# Fitting a minibinder to a DUF1636 protein

The surface this binder covers on its target, a DUF1636 domain-containing protein from Alphaproteobacteria, is a patch of beta strands and the loops beside them. The binder is a 64-residue miniprotein that meets it with a helix and strands of its own.

Target sequence: MTDDLAPRPRLAVCVTCKAGQEPAEGELRPGRRLFDALAERCSDADAPVELMAVECLSLCERGCSAAVSLAGKWSYLLGGLDAGKADDLLTYARAYAASKTGLVLPSKRPASLAAMVMGRIPPG

Starting binder: SIYYYVRYLREQIRKRVGPNARLLIFWLEERIGDRYVFIVKVRIRRPNGEIEIKKYRFEVPIAA

Predicted complex (target, then binder):
């Protein structure tokens, strides 16, 4: 299988997220802007994540939401995100993939993401 | 997947607390048989502009 390059985490981004604001007519929602920033960085098959657009993960007044998961690891709901954190999210995703359980302590994340975890689910 | 748990919790919050309540944080408290018990922080916006933050316990069937 092409998965012989270690399985990649799935990063699902809520593209309907308004981040506590109504976009002006014709403007992209903050969640869509975050997704697009990630997609630009993940255009190749060598991207550190399988990027996914989803709806209705959570509404967070402080920022966009996303979820990270990989078989055999804890799954995390992430909040307080924005498009400017796209590079940091991918750095985090690499650490998540390298972690046996998926745990990445706040001190091991990029500083912008220290407080992003809104919840977690055990491996299924 | 985590989507199942987030959606289930959001629906339970809407039913039990109301449509103006939002999920803030959830923590797995324990597993009881075929269910997880979560402690969930919920943000409630009242019509008069007051904001309340309350904790609730929810039992959620474990995804098959």
């Amino acid at each position: 299988m092409t998965d012989d390059l270690a399985p990649r985490p799935r990063l699902a981004v809520c593209v309907t997220c308004k981040a506590g604001q109504e976009p002006a007519e014709g403007e992209l929602r903050p969640g869509r802007r975050l997704f697009d920033a990630l997609a630009e960085r993940c255009s190749d098959a060598d991207a550190p994540v399988e990027l996914m657009a989803v709806e209705c993960l959570s509404l967070c007044e402080r920022g966009c939401s996303a979820a990270v998961s990989l078989a055999g690891k804890w799954s995390y709901l992430l909040g307080g995100l924005d498009a400017g954190k796209a590079d940091d999210l991918l750095t985090y995703a690499r650490a998540y993939a390298a972690s046996k359980t998926g745990l990445v302590l706040p001190s091991k994340r990029p500083a912008s993401l220290a407080a992003m975890v809104m919840g977690r689910i055990p491996p299924g | 997947s985590i989507y199942y748990y987030v959606r289930y919790l959001r629906e339970q919050i809407r039913k039990r607390v109301g449509p103006n309540a939002r999920l803030l944080i959830f923590w797995l408290e324990e597993r009881i048989g075929d269910r997880y018990v979560f402690i969930v922080k919920v943000r409630i916006r009242r019509p008069n502009g007051e904001i309340e933050i309350k904790k609730y316990r929810f039992e959620v069937p474990i995804a098959a």

Every structure and effect on binding here is a model's prediction, plausible perhaps, but never measured. Each trial mutates the baseline, meaning the best design so far, and is compared with it.

## The helix

Q: What do I2Y, Y3F and V6T do together at the start of the binder's helix?

A: Predicted affinity is much lower. In the baseline, Ile2 rests against the target's Ser75, Tyr76, Leu77 and Ile121, Tyr3 against its Ala12, Val54 and Leu57, and Val6 against its Leu57 and Leu77. The variant cannot be placed reliably on this largely nonpolar patch, and no single mutation can be blamed.

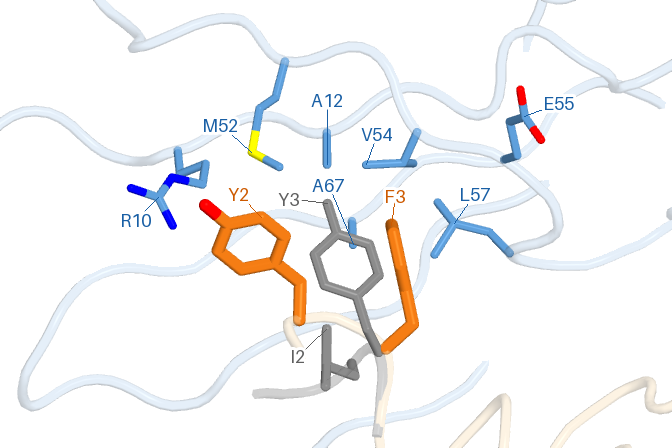
I2Y and Y3F overlaid on the baseline pose near target Ala12, Val54 and Leu57, with old side chains gray, new ones orange and target residues blue. Each close-up shows one of several predicted models, with close polar atoms joined by dashes; some don't hold up in repeat predictions, and the text doesn't count them.

Q: What about I2T alone?

A: Again, predicted affinity is much lower, and no dependable binding mode emerges. Threonine keeps isoleucine's branched shape but is smaller and carries a hydroxyl, probably a poor match for target Leu77 and Ile121.

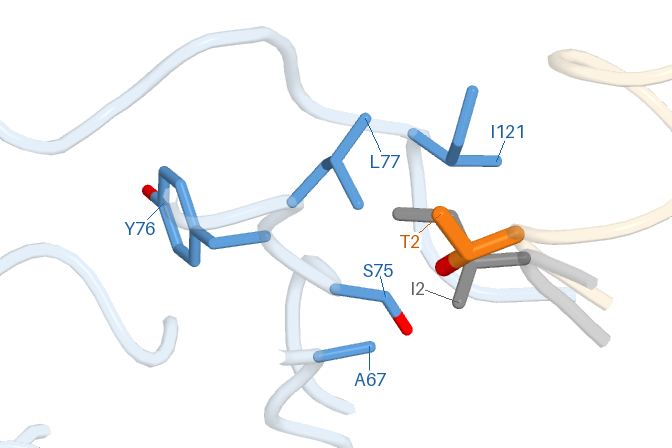
I2T beside target Ser75, Tyr76, Leu77 and Ile121.

Q: How does R10L, farther along the helix, fare?

A: Predicted affinity is higher, and R10L enters the baseline. The binder's Arg10 touches target Cys56 and hydrogen-bonds to its backbone, whereas Leu10 lies against target Leu57 and Leu59. Nonpolar contact with these loop leucines seems to be worth more than the hydrogen bond.

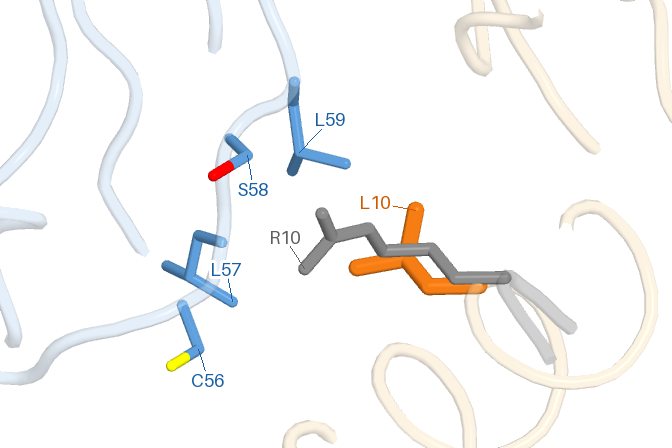
R10L beside target Cys56, Leu57 and Leu59.

## Across the helix and strands

Q: What happens when I2R in the helix joins L24V and F26A in the first strand?

A: The result is much lower predicted affinity. The baseline's Phe26 contacts target Leu77, Gly119, Arg120 and Ile121, and its backbone hydrogen-bonds to that of target Met118, a residue binder Leu24 only grazes. The variant has no trustworthy placement. Removing the ring or putting a charge at nonpolar position 2 could each account for that.

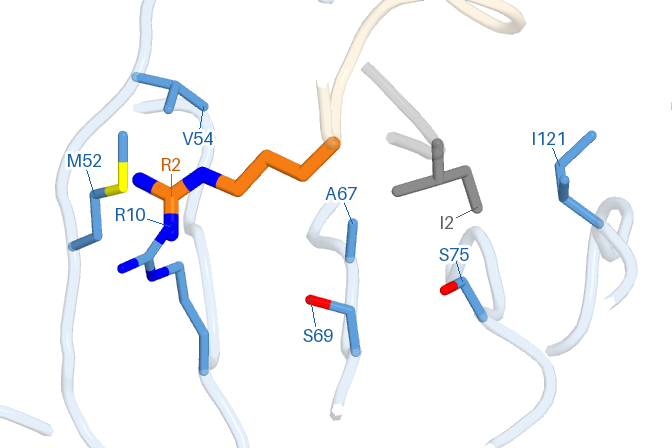
I2R overlaid on the baseline pose near target Ala67, Ser75 and Ile121.

Q: And V6T in the helix, with L23I and I25A in the first strand?

A: Predicted affinity falls a long way. In the baseline, Val6 now sits against target Leu59 and Leu77, Leu23 brushes target Leu59 and Met118, and Ile25 leans on that same methionine. With a hydroxyl added and a side chain shortened, hydrophobic packing may suffer, though the modelled complex is too uncertain to show how.

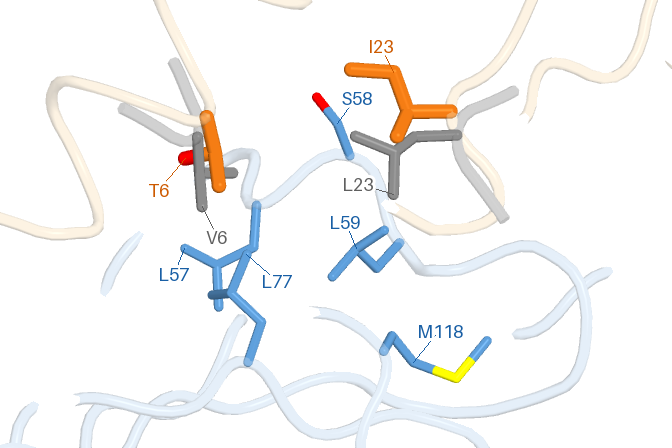
V6T and L23I near target Leu59, Leu77 and Met118.

Q: What do the strand mutations R22Y, F26A and R43Q do?

A: They make predicted affinity much lower. Binder Arg22 and Arg43 form salt bridges with target Glu61, which neither neutral replacement can do, and alanine lacks the Phe26 ring. No convincing complex results, and the effects of charge and packing cannot be separated.

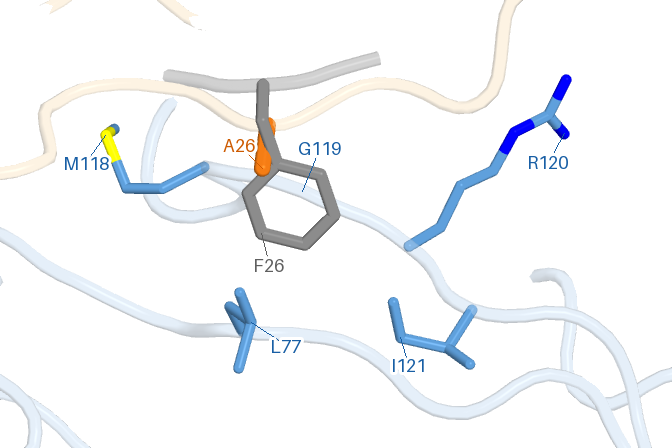
F26A beside target Leu77 and Met118 through Ile121.

Q: How about Y3L, Y5R and V6A in the helix?

A: This variant has far lower predicted affinity. In the baseline, Tyr3 meets target Ala12 and Ala67, Tyr5 covers target Ile121, and Val6 contacts target Leu59 and Leu77. Smaller side chains and a new charge plausibly erode this nonpolar face, which would explain why the binder's position becomes uncertain.

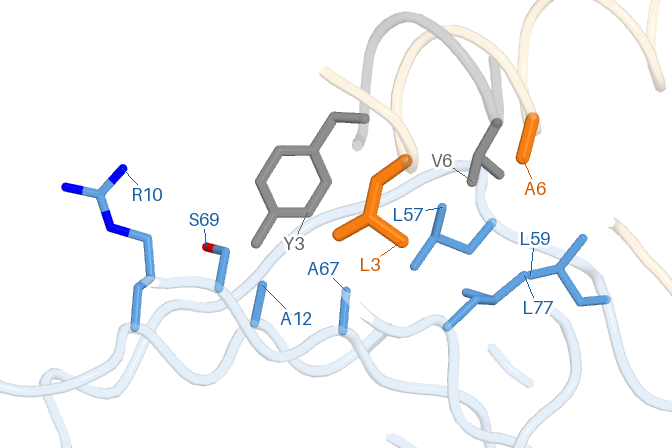
Y3L and V6A overlaid on the baseline pose near target Ala12, Leu59, Ala67 and Leu77.

Q: What follows from L28A, Y36R and R45N in the strands?

A: Predicted affinity is sharply lower. Binder Leu28 and Tyr36 both rest on target Pro122, while Arg45 hardly reaches target Glu61. Uncovering the proline is a likely cost, but the mutations come together and leave no reliable structure to inspect.

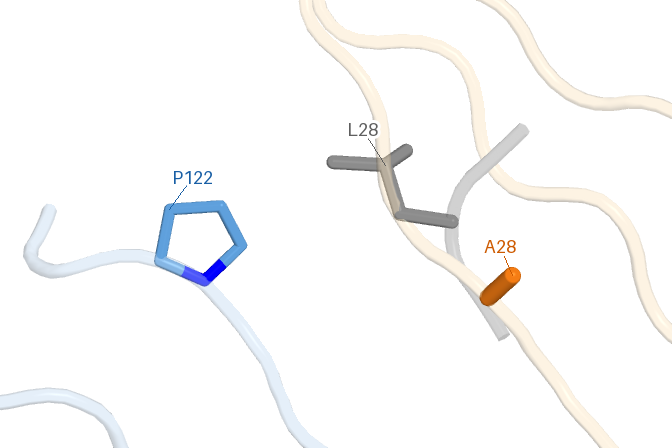
L28A overlaid on the baseline pose beside target Pro122.

Q: What does V6D do by itself?

A: It gives much lower predicted affinity, with no credible docking. Aspartate puts a negative charge where valine meets target Leu59 and Leu77, and burying that charge without a partner is probably expensive.

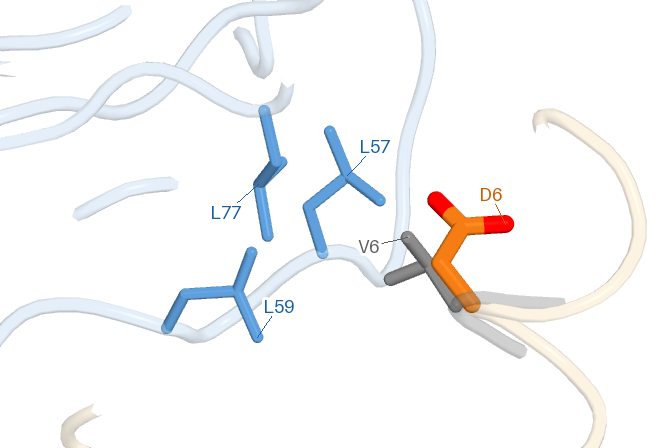
V6D overlaid on the baseline pose near target Leu57, Leu59 and Leu77.

## Where strand meets strand

Q: How does F26W, a larger ring in the first strand, compare?

A: Predicted affinity is lower. Trp26 keeps the backbone hydrogen bond to target Met118 and the contacts with Leu77, Gly119 and Ile121, but loses the one with Arg120. The site appears to admit tryptophan while fitting phenylalanine better.

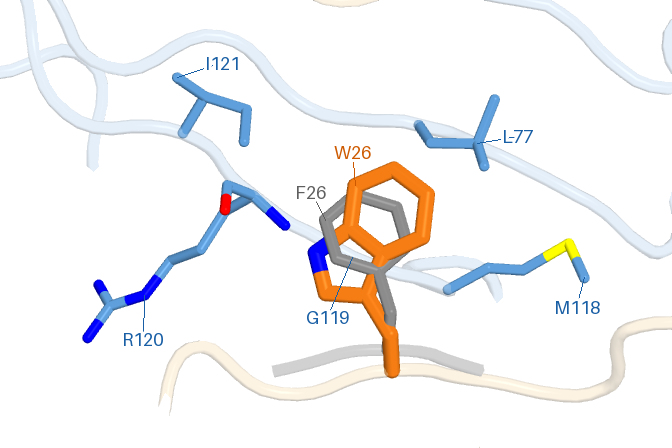
F26W beside target Leu77 and Met118 through Ile121.

Q: What about I25M next door?

A: Predicted affinity is higher, so I25M joins R10L in the baseline. Both side chains lie against target Met118, and the contacts do not explain the gain. Flexible, unbranched methionine may simply settle there more easily.

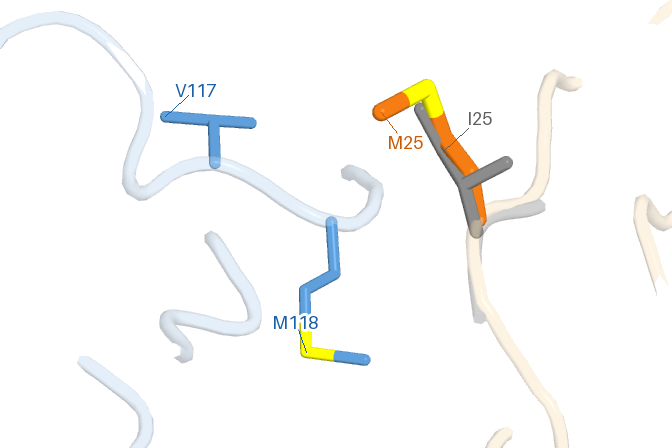
I25M beside target Val117 and Met118.

Q: And M25Y at the same position?

A: Predicted affinity is essentially unchanged, and Met25 stays. Tyr25 reaches target Val117 as well as Met118, and binder Phe26 gains packing against Met118. Touching more of the target does not necessarily improve a design.

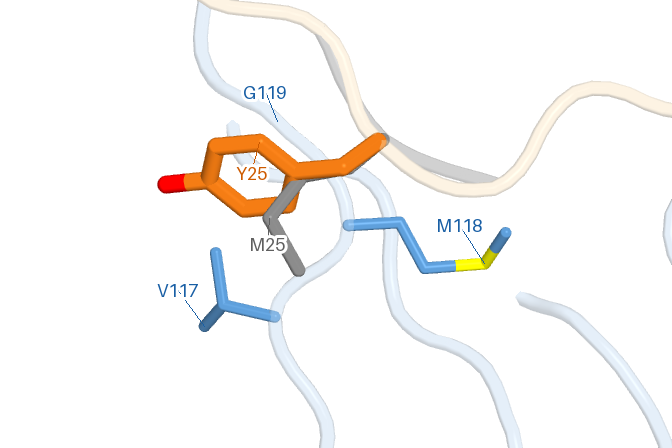
M25Y beside target Val117, Met118 and Gly119.

## The helix tip

Q: What does I2S do in this baseline?

A: It lowers predicted affinity. Where Ile2 fits against target Ser75, Tyr76, Leu77 and Ile121, Ser2 only skims Ser69, Ser75 and Ile121, and binder Phe38 also loses contact with target Ile121. As with threonine, lost nonpolar bulk is the likely cause. The drop is milder than for I2T, but the baselines differ, so this does not show that serine is preferable.

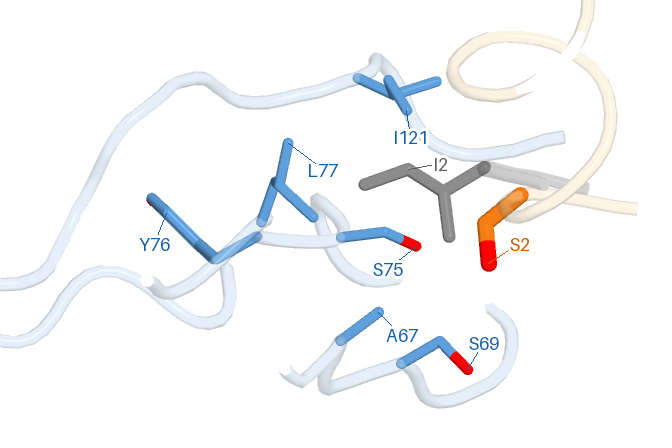
I2S near target Ser69, Ser75, Leu77 and Ile121.

Q: How do I2L and Y5F fare alongside R43H in the second strand?

A: Predicted affinity comes out lower. Leu2 keeps isoleucine's partners and adds target Ala67, and Phe5 still covers target Ile121. Binder Tyr3 trades contact with target Leu57 for a hydrogen bond to the Glu55 backbone. His43 loses the salt bridge to target Glu61 and finds no lasting substitute, a plausible cause that this trial does not isolate.

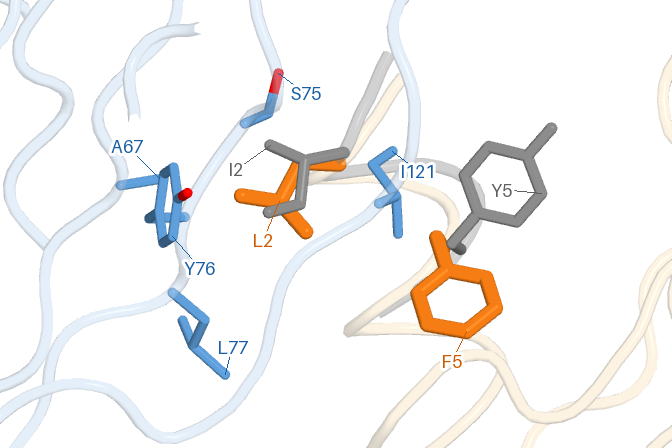
I2L and Y5F near target Ala67, Leu77 and Ile121.

## The first strand and the target's loops

Q: What comes of R14K in the helix with L24E and L28I in the first strand?

A: Predicted affinity is higher, and all three mutations are carried forward. Binder position 14 has no steady target contact before or after, and Ile28 rests on target Pro122 as leucine does. Glu24 keeps a faint touch on target Met118 and adds one on Arg62. Meanwhile, binder Arg22 gains contact with target Leu59, and Met25 loses its packing on target Met118. Attraction between Glu24 and the target's arginine might help, but the contacts offer no clear explanation.

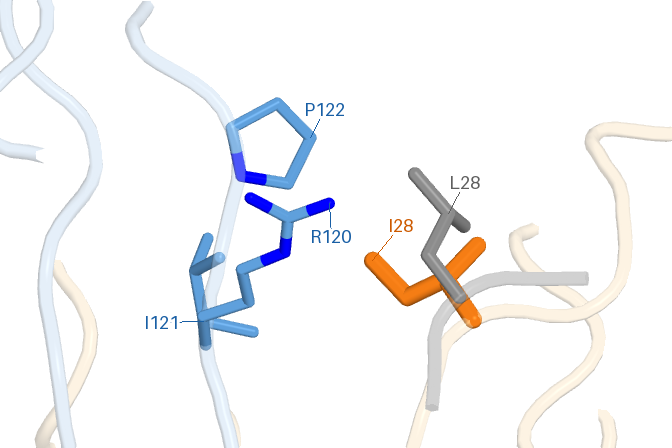
L28I beside target Arg120, Ile121 and Pro122.

Q: What is the effect of F26H?

A: Predicted affinity is much lower, and the binder can no longer be positioned with confidence. Histidine is aromatic, but smaller and more polar than phenylalanine, so it probably covers target Leu77, Gly119, Arg120 and Ile121 poorly.

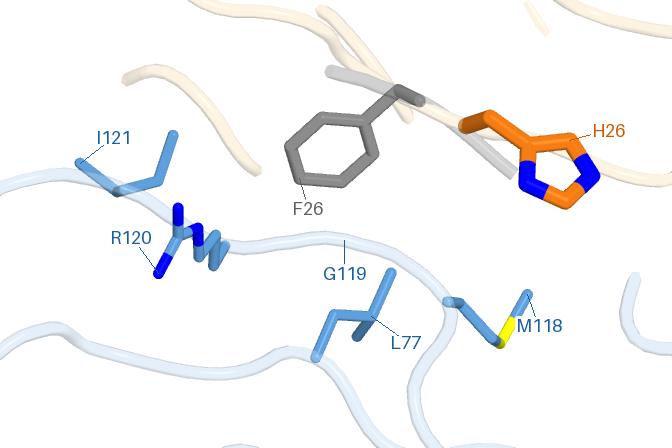
F26H overlaid on the baseline pose near target Leu77 and Met118 through Ile121.

Q: How does R22M, earlier in that strand, compare?

A: Predicted affinity stays about level, and the baseline keeps Arg22. The arginine lies against target Leu59, whereas Met22 lies against Glu61, and binder Arg43 picks up contact with target Arg62. A positive charge at position 22 appears dispensable in this setting.

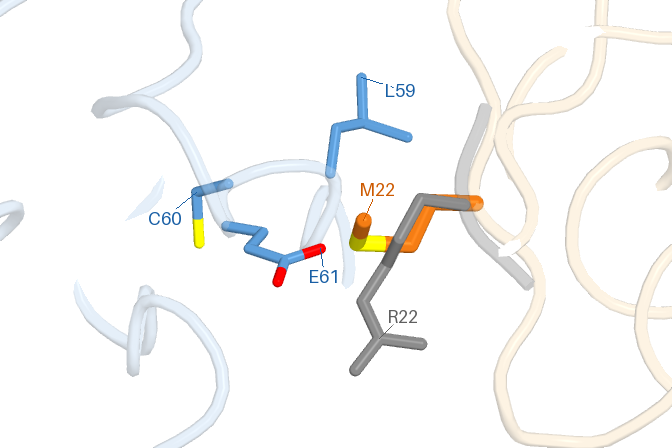
R22M beside target Leu59, Cys60 and Glu61.

## The whole interface

The best design carries R10L, R14K, L24E, I25M and L28I. Its predicted affinity is much higher than the starting binder's, and its interface is modelled with confidence.

Final binder: SIYYYVRYLLEQIKKRVGPNARLEMFWIEERIGDRYVFIVKVRIRRPNGEIEIKKYRFEVPIAA

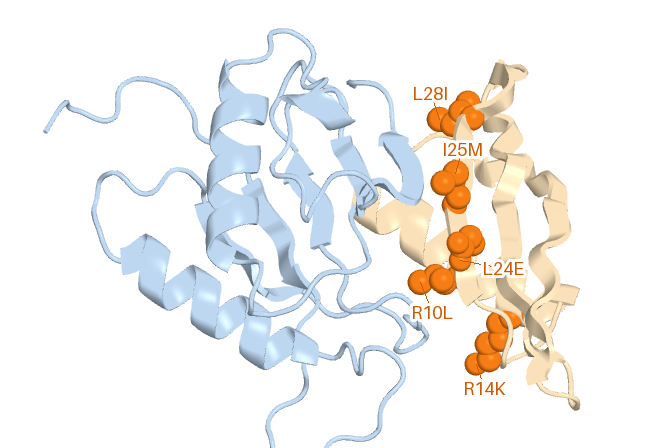
The final complex, with the target pale blue, the binder pale orange and side chains that differ from the start as orange spheres.

The predictions favor a nonpolar core built from binder Ile2, Val6 and Phe26 over target Leu77 and Ile121. Position 2 does best with a sizeable aliphatic side chain, position 6 with valine, and position 26 with phenylalanine, whose backbone also pairs with target Met118. Single mutations support the importance of each.

Around that core, binder Tyr5 and Phe38 cover target Ile121, and binder Ile28 and Tyr36 cover target Pro122. Binder Tyr3 meets target Val54 and, like Arg7, hydrogen-bonds to the target's Glu55 backbone. None of these is tested alone. Leucine at 10 and methionine at 25 each raise predicted affinity when introduced, although neither is a steady contact in the final model. There is room for variety too, with tyrosine tolerated at 25 and methionine at 22.

Above all, the predictions argue against small polar residues at position 2, a negative charge at 6, and a larger or more polar ring at 26. More tentatively, they favor keeping target Pro122 covered and binder Arg43 available to target Glu61.